Side-chain replacements in a minibinder against elongation factor 1-alpha

The target is elongation factor 1-alpha from an uncultured archaeon.

Target sequence: MREKLLSEQSFRKAEGKTEIVIDACFPVKGVGTVALGIVQQGKVAVHQKLEFIPSGVSAEVKSIQVQDVDVKEADVGSRVGLNLKNVEAENVGKGDFAVEEKWESSTKIEASLSLTKFYKGDITQIQFFVLWGLKFVASKTKKTASGTYEIEFSAPLPVRNGETVQLFLAEAMPRIIGSAKIVKTLL

Starting binder sequence: GAEEEFLALFSKRQRRRLRRAMRALKEESSDESVEKELERMLARAYEAYKNGSKEEAIFEMANQLAEEAMENRAYVGLLRVMLRIMEEQ

Every structure and outcome here is computed, so better and worse describe predicted interfaces, not measured affinities.

Q: What does arginine in place of Ala43, in the binder's third helix, do?

A: The mutant ranks about level with the start and is set aside. The pose shifts, but neither side chain makes steady contact with the target.

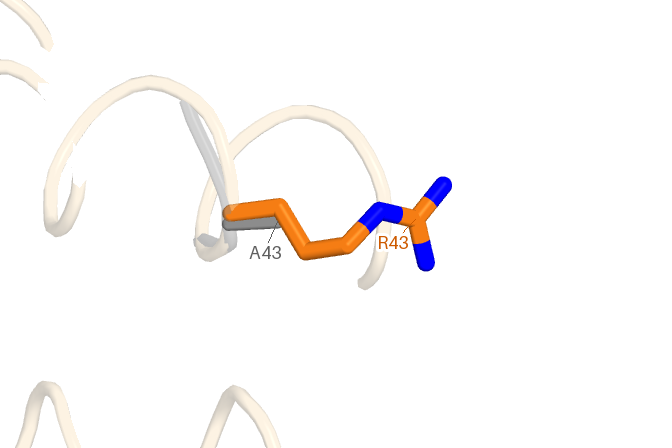
Arginine in place of Ala43; close-ups show old side chains in gray, new ones in orange and any nearby target residues in blue. These views use one predicted model apiece and draw its polar contacts as dashes; some don't hold up in repeat predictions, and the text doesn't count them.

Q: What about aspartate in place of Glu56, glycine in place of Ala62 and tyrosine in place of Glu67, all in helix 4?

A: The ranking hardly moves, so the start stays. Position 56 loses contact with target Phe118, while position 62 still grazes target Ile176. Tyr67 rests against target Arg175 without the former salt bridge, suggesting that this bridge is dispensable.

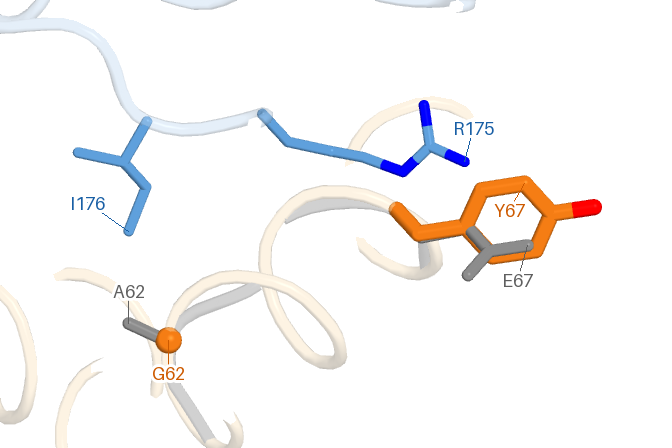
Tyrosine at 67 and glycine at 62, with target Arg175 and Ile176.

Q: How does helix 5 take glutamine in place of Arg73 and arginine in place of Val76?

A: This mutant scores far below the start. Arg76 keeps contact with target Leu134, but Gln73 leaves it. The pose shifts, separating binder Phe59 from target Thr116 and Pro174. Losing these nonpolar contacts may explain the drop, though neither replacement is tested alone.

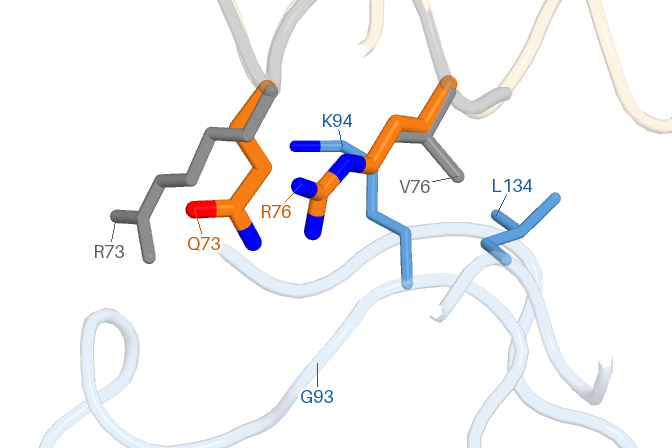
Arginine at 76 and glutamine at 73, with target Lys94 and Leu134.

Q: What follows from valine in place of Met70 in helix 4 and asparagine in place of Leu83 in helix 5?

A: The pair underperforms badly in silico, with no reliable pose. Met70 had reached target Phe136, Phe168, Leu169 and Ala170, and Leu83 had met target Gln166 and Ile176. Short valine and polar asparagine probably cover this largely hydrophobic surface poorly.

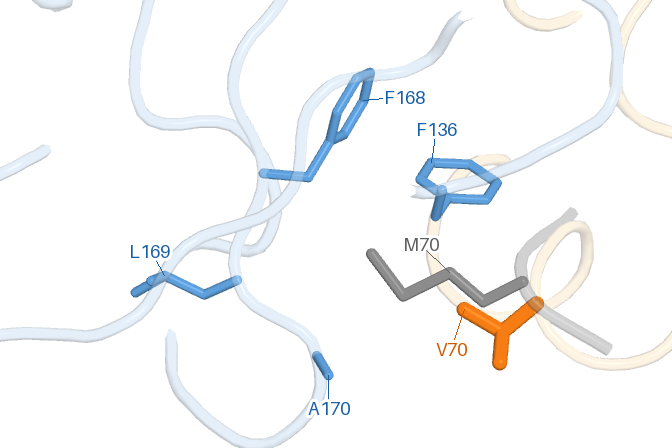
Valine at 70, overlaid on the earlier pose, with target Phe136, Phe168, Leu169 and Ala170.

Q: And lysine in place of Phe59 in helix 4, with glutamate in place of Leu83?

A: The mutant ranks far worse than the start and cannot be placed with confidence. Phe59 had nestled among target Thr116, Phe118, Pro174 and Ile176. Both replacements put charges where hydrophobic side chains met the target, and burying them would likely be costly.

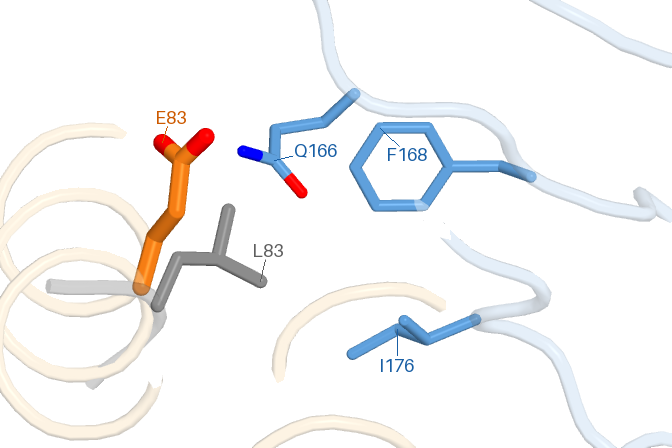
Glutamate at 83, overlaid on the earlier pose, with target Gln166, Phe168 and Ile176.

Q: How do alanine in place of Asn63 and valine in place of Ala69, both in helix 4, fare?

A: They are expected to reduce affinity sharply, and the pose is uncertain. Alanine cannot reproduce asparagine's hydrogen bonds to the backbone of target Arg175 and Ile176. Branched valine may also crowd target Phe136, which Ala69 touched.

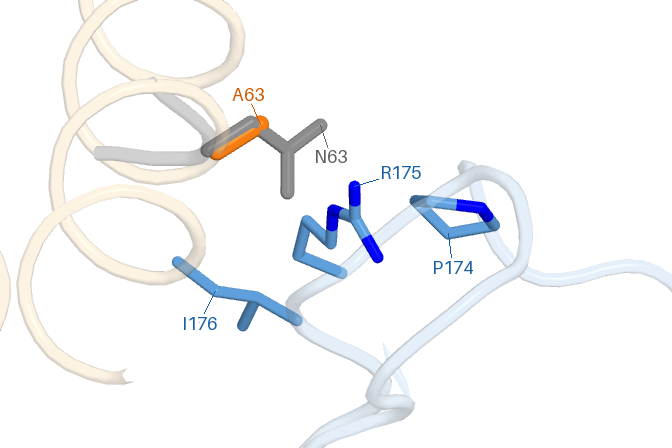
Alanine at 63, overlaid on the earlier pose, with target Pro174, Arg175 and Ile176.

Q: What happens with glutamine in place of Glu55 in helix 4?

A: It scores about even with the start and is not kept. Position 55 loses its salt bridge to target Lys117 and its contact with target Phe118, so neither appears essential.

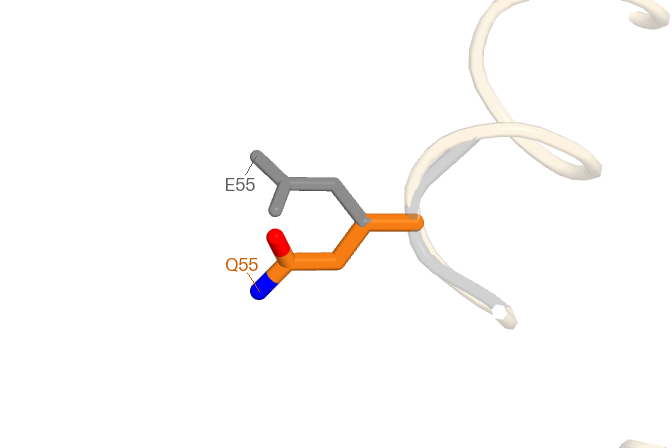
Glutamine at 55, with no target residue near enough to draw.

Q: What of glutamate in place of Phe59, leucine in place of Ala62 and aspartate in place of Asn63?

A: Together they rank far below the start. In a shifted pose, Leu62 meets target Ile176 and Asp63 forms a salt bridge with target Arg175. Glu59, however, retains only target Phe118 among the ring's former partners, a loss that plausibly outweighs those gains.

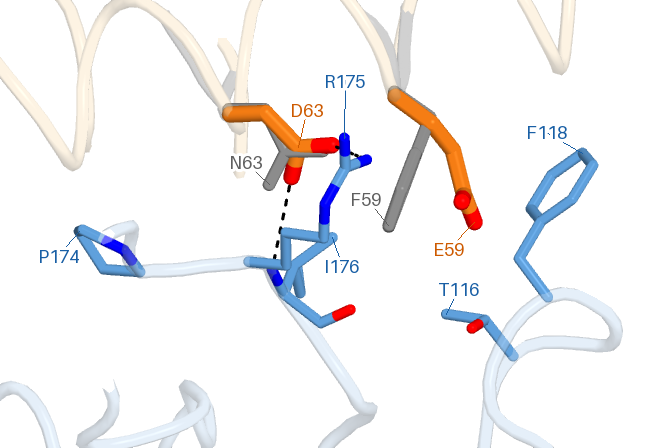
Glutamate at 59 and aspartate at 63, with target Phe118, Pro174, Arg175 and Ile176.

Q: How does the binder respond to glycine in place of Asn63 and tryptophan in place of Ala66, a turn along helix 4?

A: It scores far below the start, and no dependable pose emerges. Ala66 lay against target Phe168 and Ile176, where tryptophan may not fit. Glycine removes the side-chain hydrogen bonds at 63 and could loosen the helix.

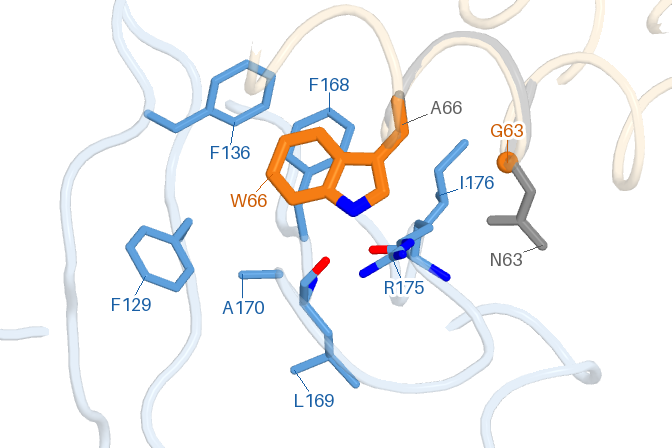
Tryptophan at 66 and glycine at 63, overlaid on the earlier pose, with target Phe168, Arg175 and Ile176.

Q: What about aspartate in place of both Asn63 and Arg73?

A: This mutant outperforms the start in silico and becomes the best design so far. Asp63 preserves the backbone hydrogen bonds to target Arg175 and Ile176, Asp73 still meets target Leu134, and binder Val76 reaches target Leu131 as the pose shifts. Negative charge may suit nearby target Arg175 and Lys94, but the credit cannot be divided.

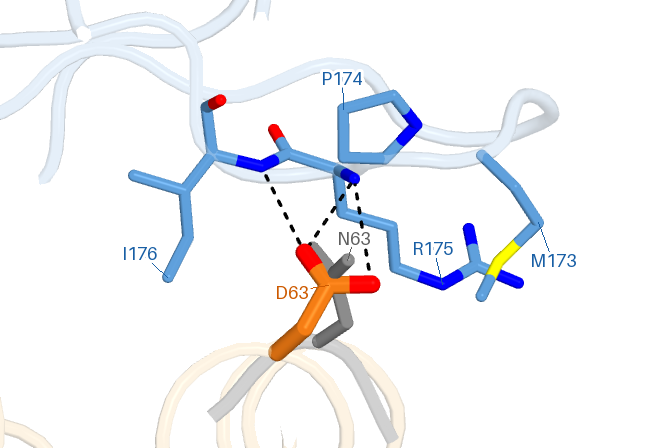
Aspartate at 63, with target Met173, Pro174, Arg175 and Ile176.

Q: With both aspartates carried forward, what comes of arginine in place of Glu55, tyrosine in place of Ala66 and leucine in place of Ala69?

A: The result ranks far worse than the best design so far, with its placement unresolved. The alanines sat against target Phe168 and Phe136, so larger side chains probably clash. Arg55 could also repel target Lys117, the glutamate's former partner.

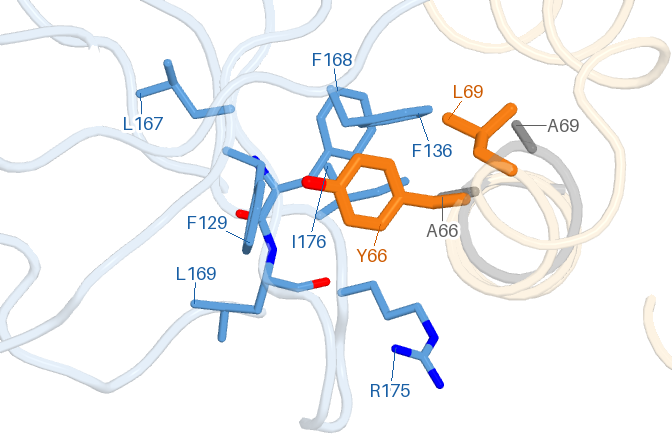
Tyrosine at 66 and leucine at 69, overlaid on the earlier pose, with target Phe136 and Phe168.

Q: What does glutamate in place of binder Arg13, in helix 2, do?

A: The ranking is essentially unchanged, and the replacement is dropped. Neither residue steadily touches the target, which probably explains the indifference to charge.

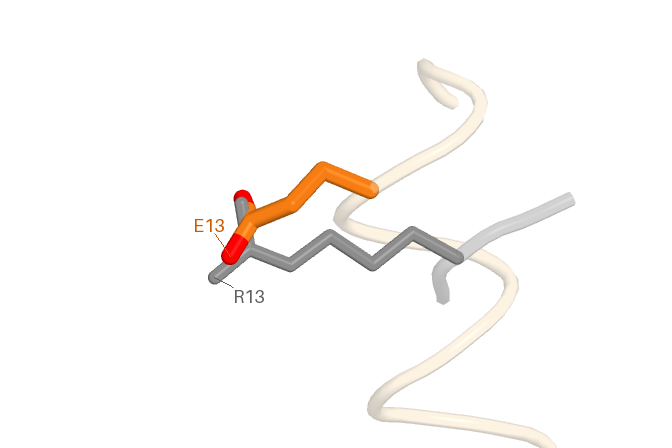
Glutamate at 13, with no target residue in drawing range.

Q: How about methionine in place of Glu55, leucine in place of Phe59 and, in helix 5, methionine in place of Leu79?

A: This mutant greatly underperforms the best design so far in silico. Met79 adds contacts with target Leu131 and Phe136, but Met55 loses the salt bridge and Leu59 only brushes target Phe118. In the shifted pose, binder Asp63 also loses its hydrogen bond to target Ile176. Hydrophobicity alone may be insufficient at 59.

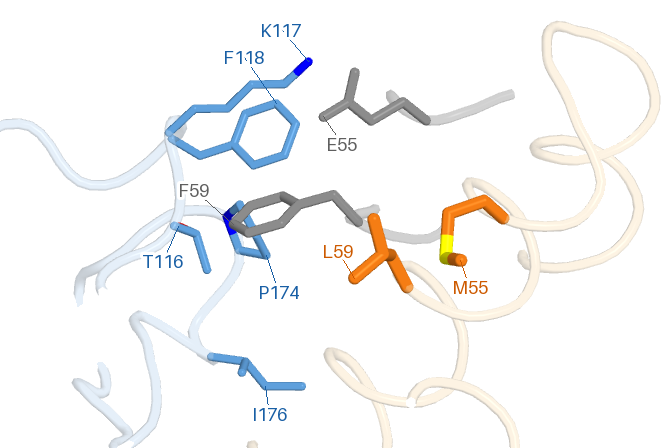
Leucine at 59 and methionine at 55, with target Lys117, Phe118, Pro174 and Ile176.

Q: What results from lysine in place of Ala24 in helix 2, serine in place of Phe59 and leucine in place of Ala62?

A: The combination scores below the best design so far. Lys24 skims target Asp23 and Leu62 meets target Ile176, while Ser59 contacts only target Phe118. Losing the ring is again a likely cost, though the contacts do not explain why this drop is smaller.

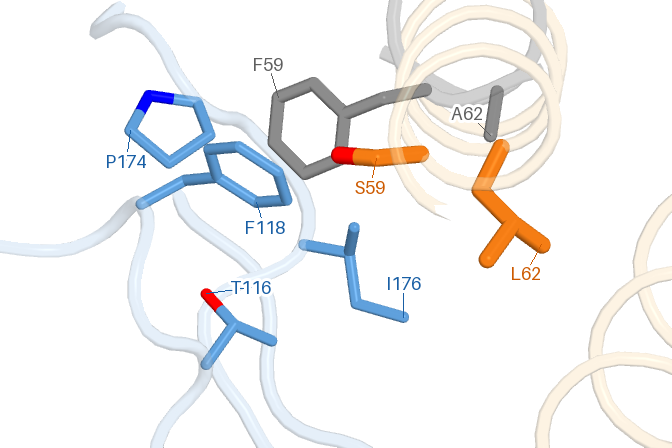
Serine at 59 and leucine at 62, with target Thr116, Phe118, Pro174 and Ile176.

Q: And isoleucine in place of Glu28, in helix 2?

A: It is expected to enhance affinity and joins the best design so far. Glu28 had no steady contact, whereas Ile28 lies against target Asp23, Ile38 and Arg79. Binder Arg20 and Ala24 also gain contacts with target Gly77 and Ile38, respectively. Isoleucine probably supplies nonpolar surface while removing a negative charge near target Asp23.

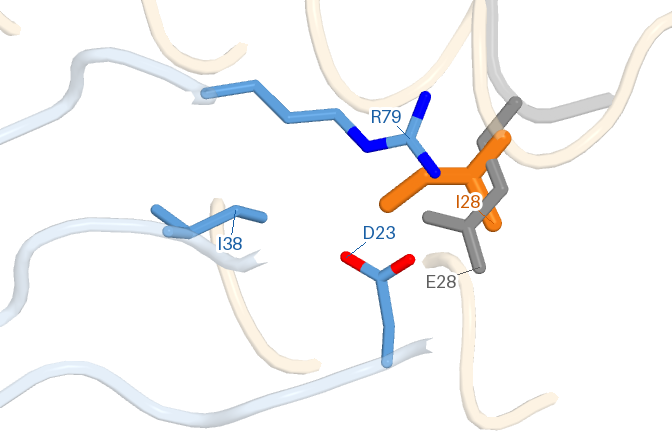
Isoleucine at 28, with target Asp23, Ile38 and Arg79.

Q: On that design, what do asparagine in place of Ala24, glycine in place of Glu67 and leucine in place of Met86 in helix 5 do?

A: The mutant ranks better, and all three are kept. Asn24 stays against target Ile38 and adds a hydrogen bond to the backbone of target Gly77, while binder Arg20 gains one to that of target Val76. These may outweigh the salt bridge to target Arg175 lost at 67 and the faint contact with target Ile176 lost at 86, but no replacement is isolated.

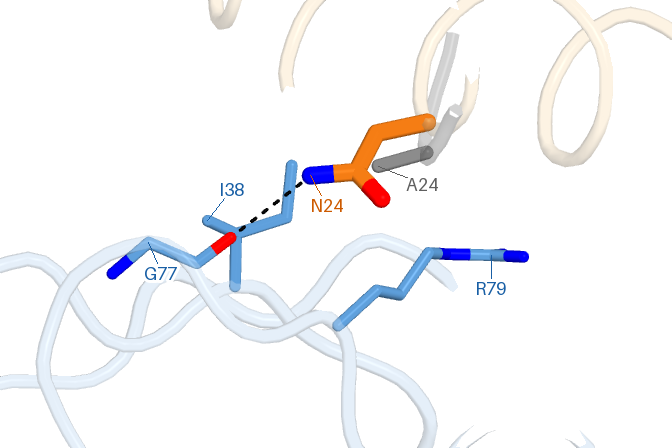
Asparagine at 24, with target Ile38, Gly77 and Arg79.

The best design overall carries Asn24, Ile28, Asp63, Gly67, Asp73 and Leu86. It ranks far better than the start, with a confidently predicted interface.

Final sequence: GAEEEFLALFSKRQRRRLRRAMRNLKEISSDESVEKELERMLARAYEAYKNGSKEEAIFEMADQLAGEAMENDAYVGLLRVMLRILEEQ

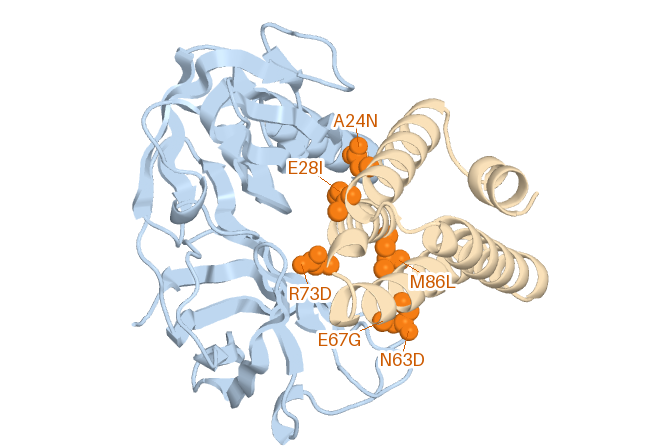
The final complex, with the target pale blue, the binder pale orange and side chains that differ from the start as orange spheres.

The predictions favor a hydrophobic center on binder helices 4 and 5: phenylalanine at 59 against target Phe118 and Pro174, and long nonpolar side chains at 70 and 83 around target Phe168. They also favor small residues at 66 and 69, and a hydrogen-bond acceptor at 63 facing the backbone of target Arg175 and Ile176. Aspartate at 73 forms a salt bridge with target Lys94 in the final model, and helix 2 extends the interface through nonpolar Ile28 and hydrogen-bonding Asn24.

The salt bridges at binder positions 55 and 67 appear optional. Although the evidence comes from combined replacements, the predictions disfavor losing the ring at 59 or the acceptor at 63, adding bulk at 66 or 69, shortening 70, and making 83 polar.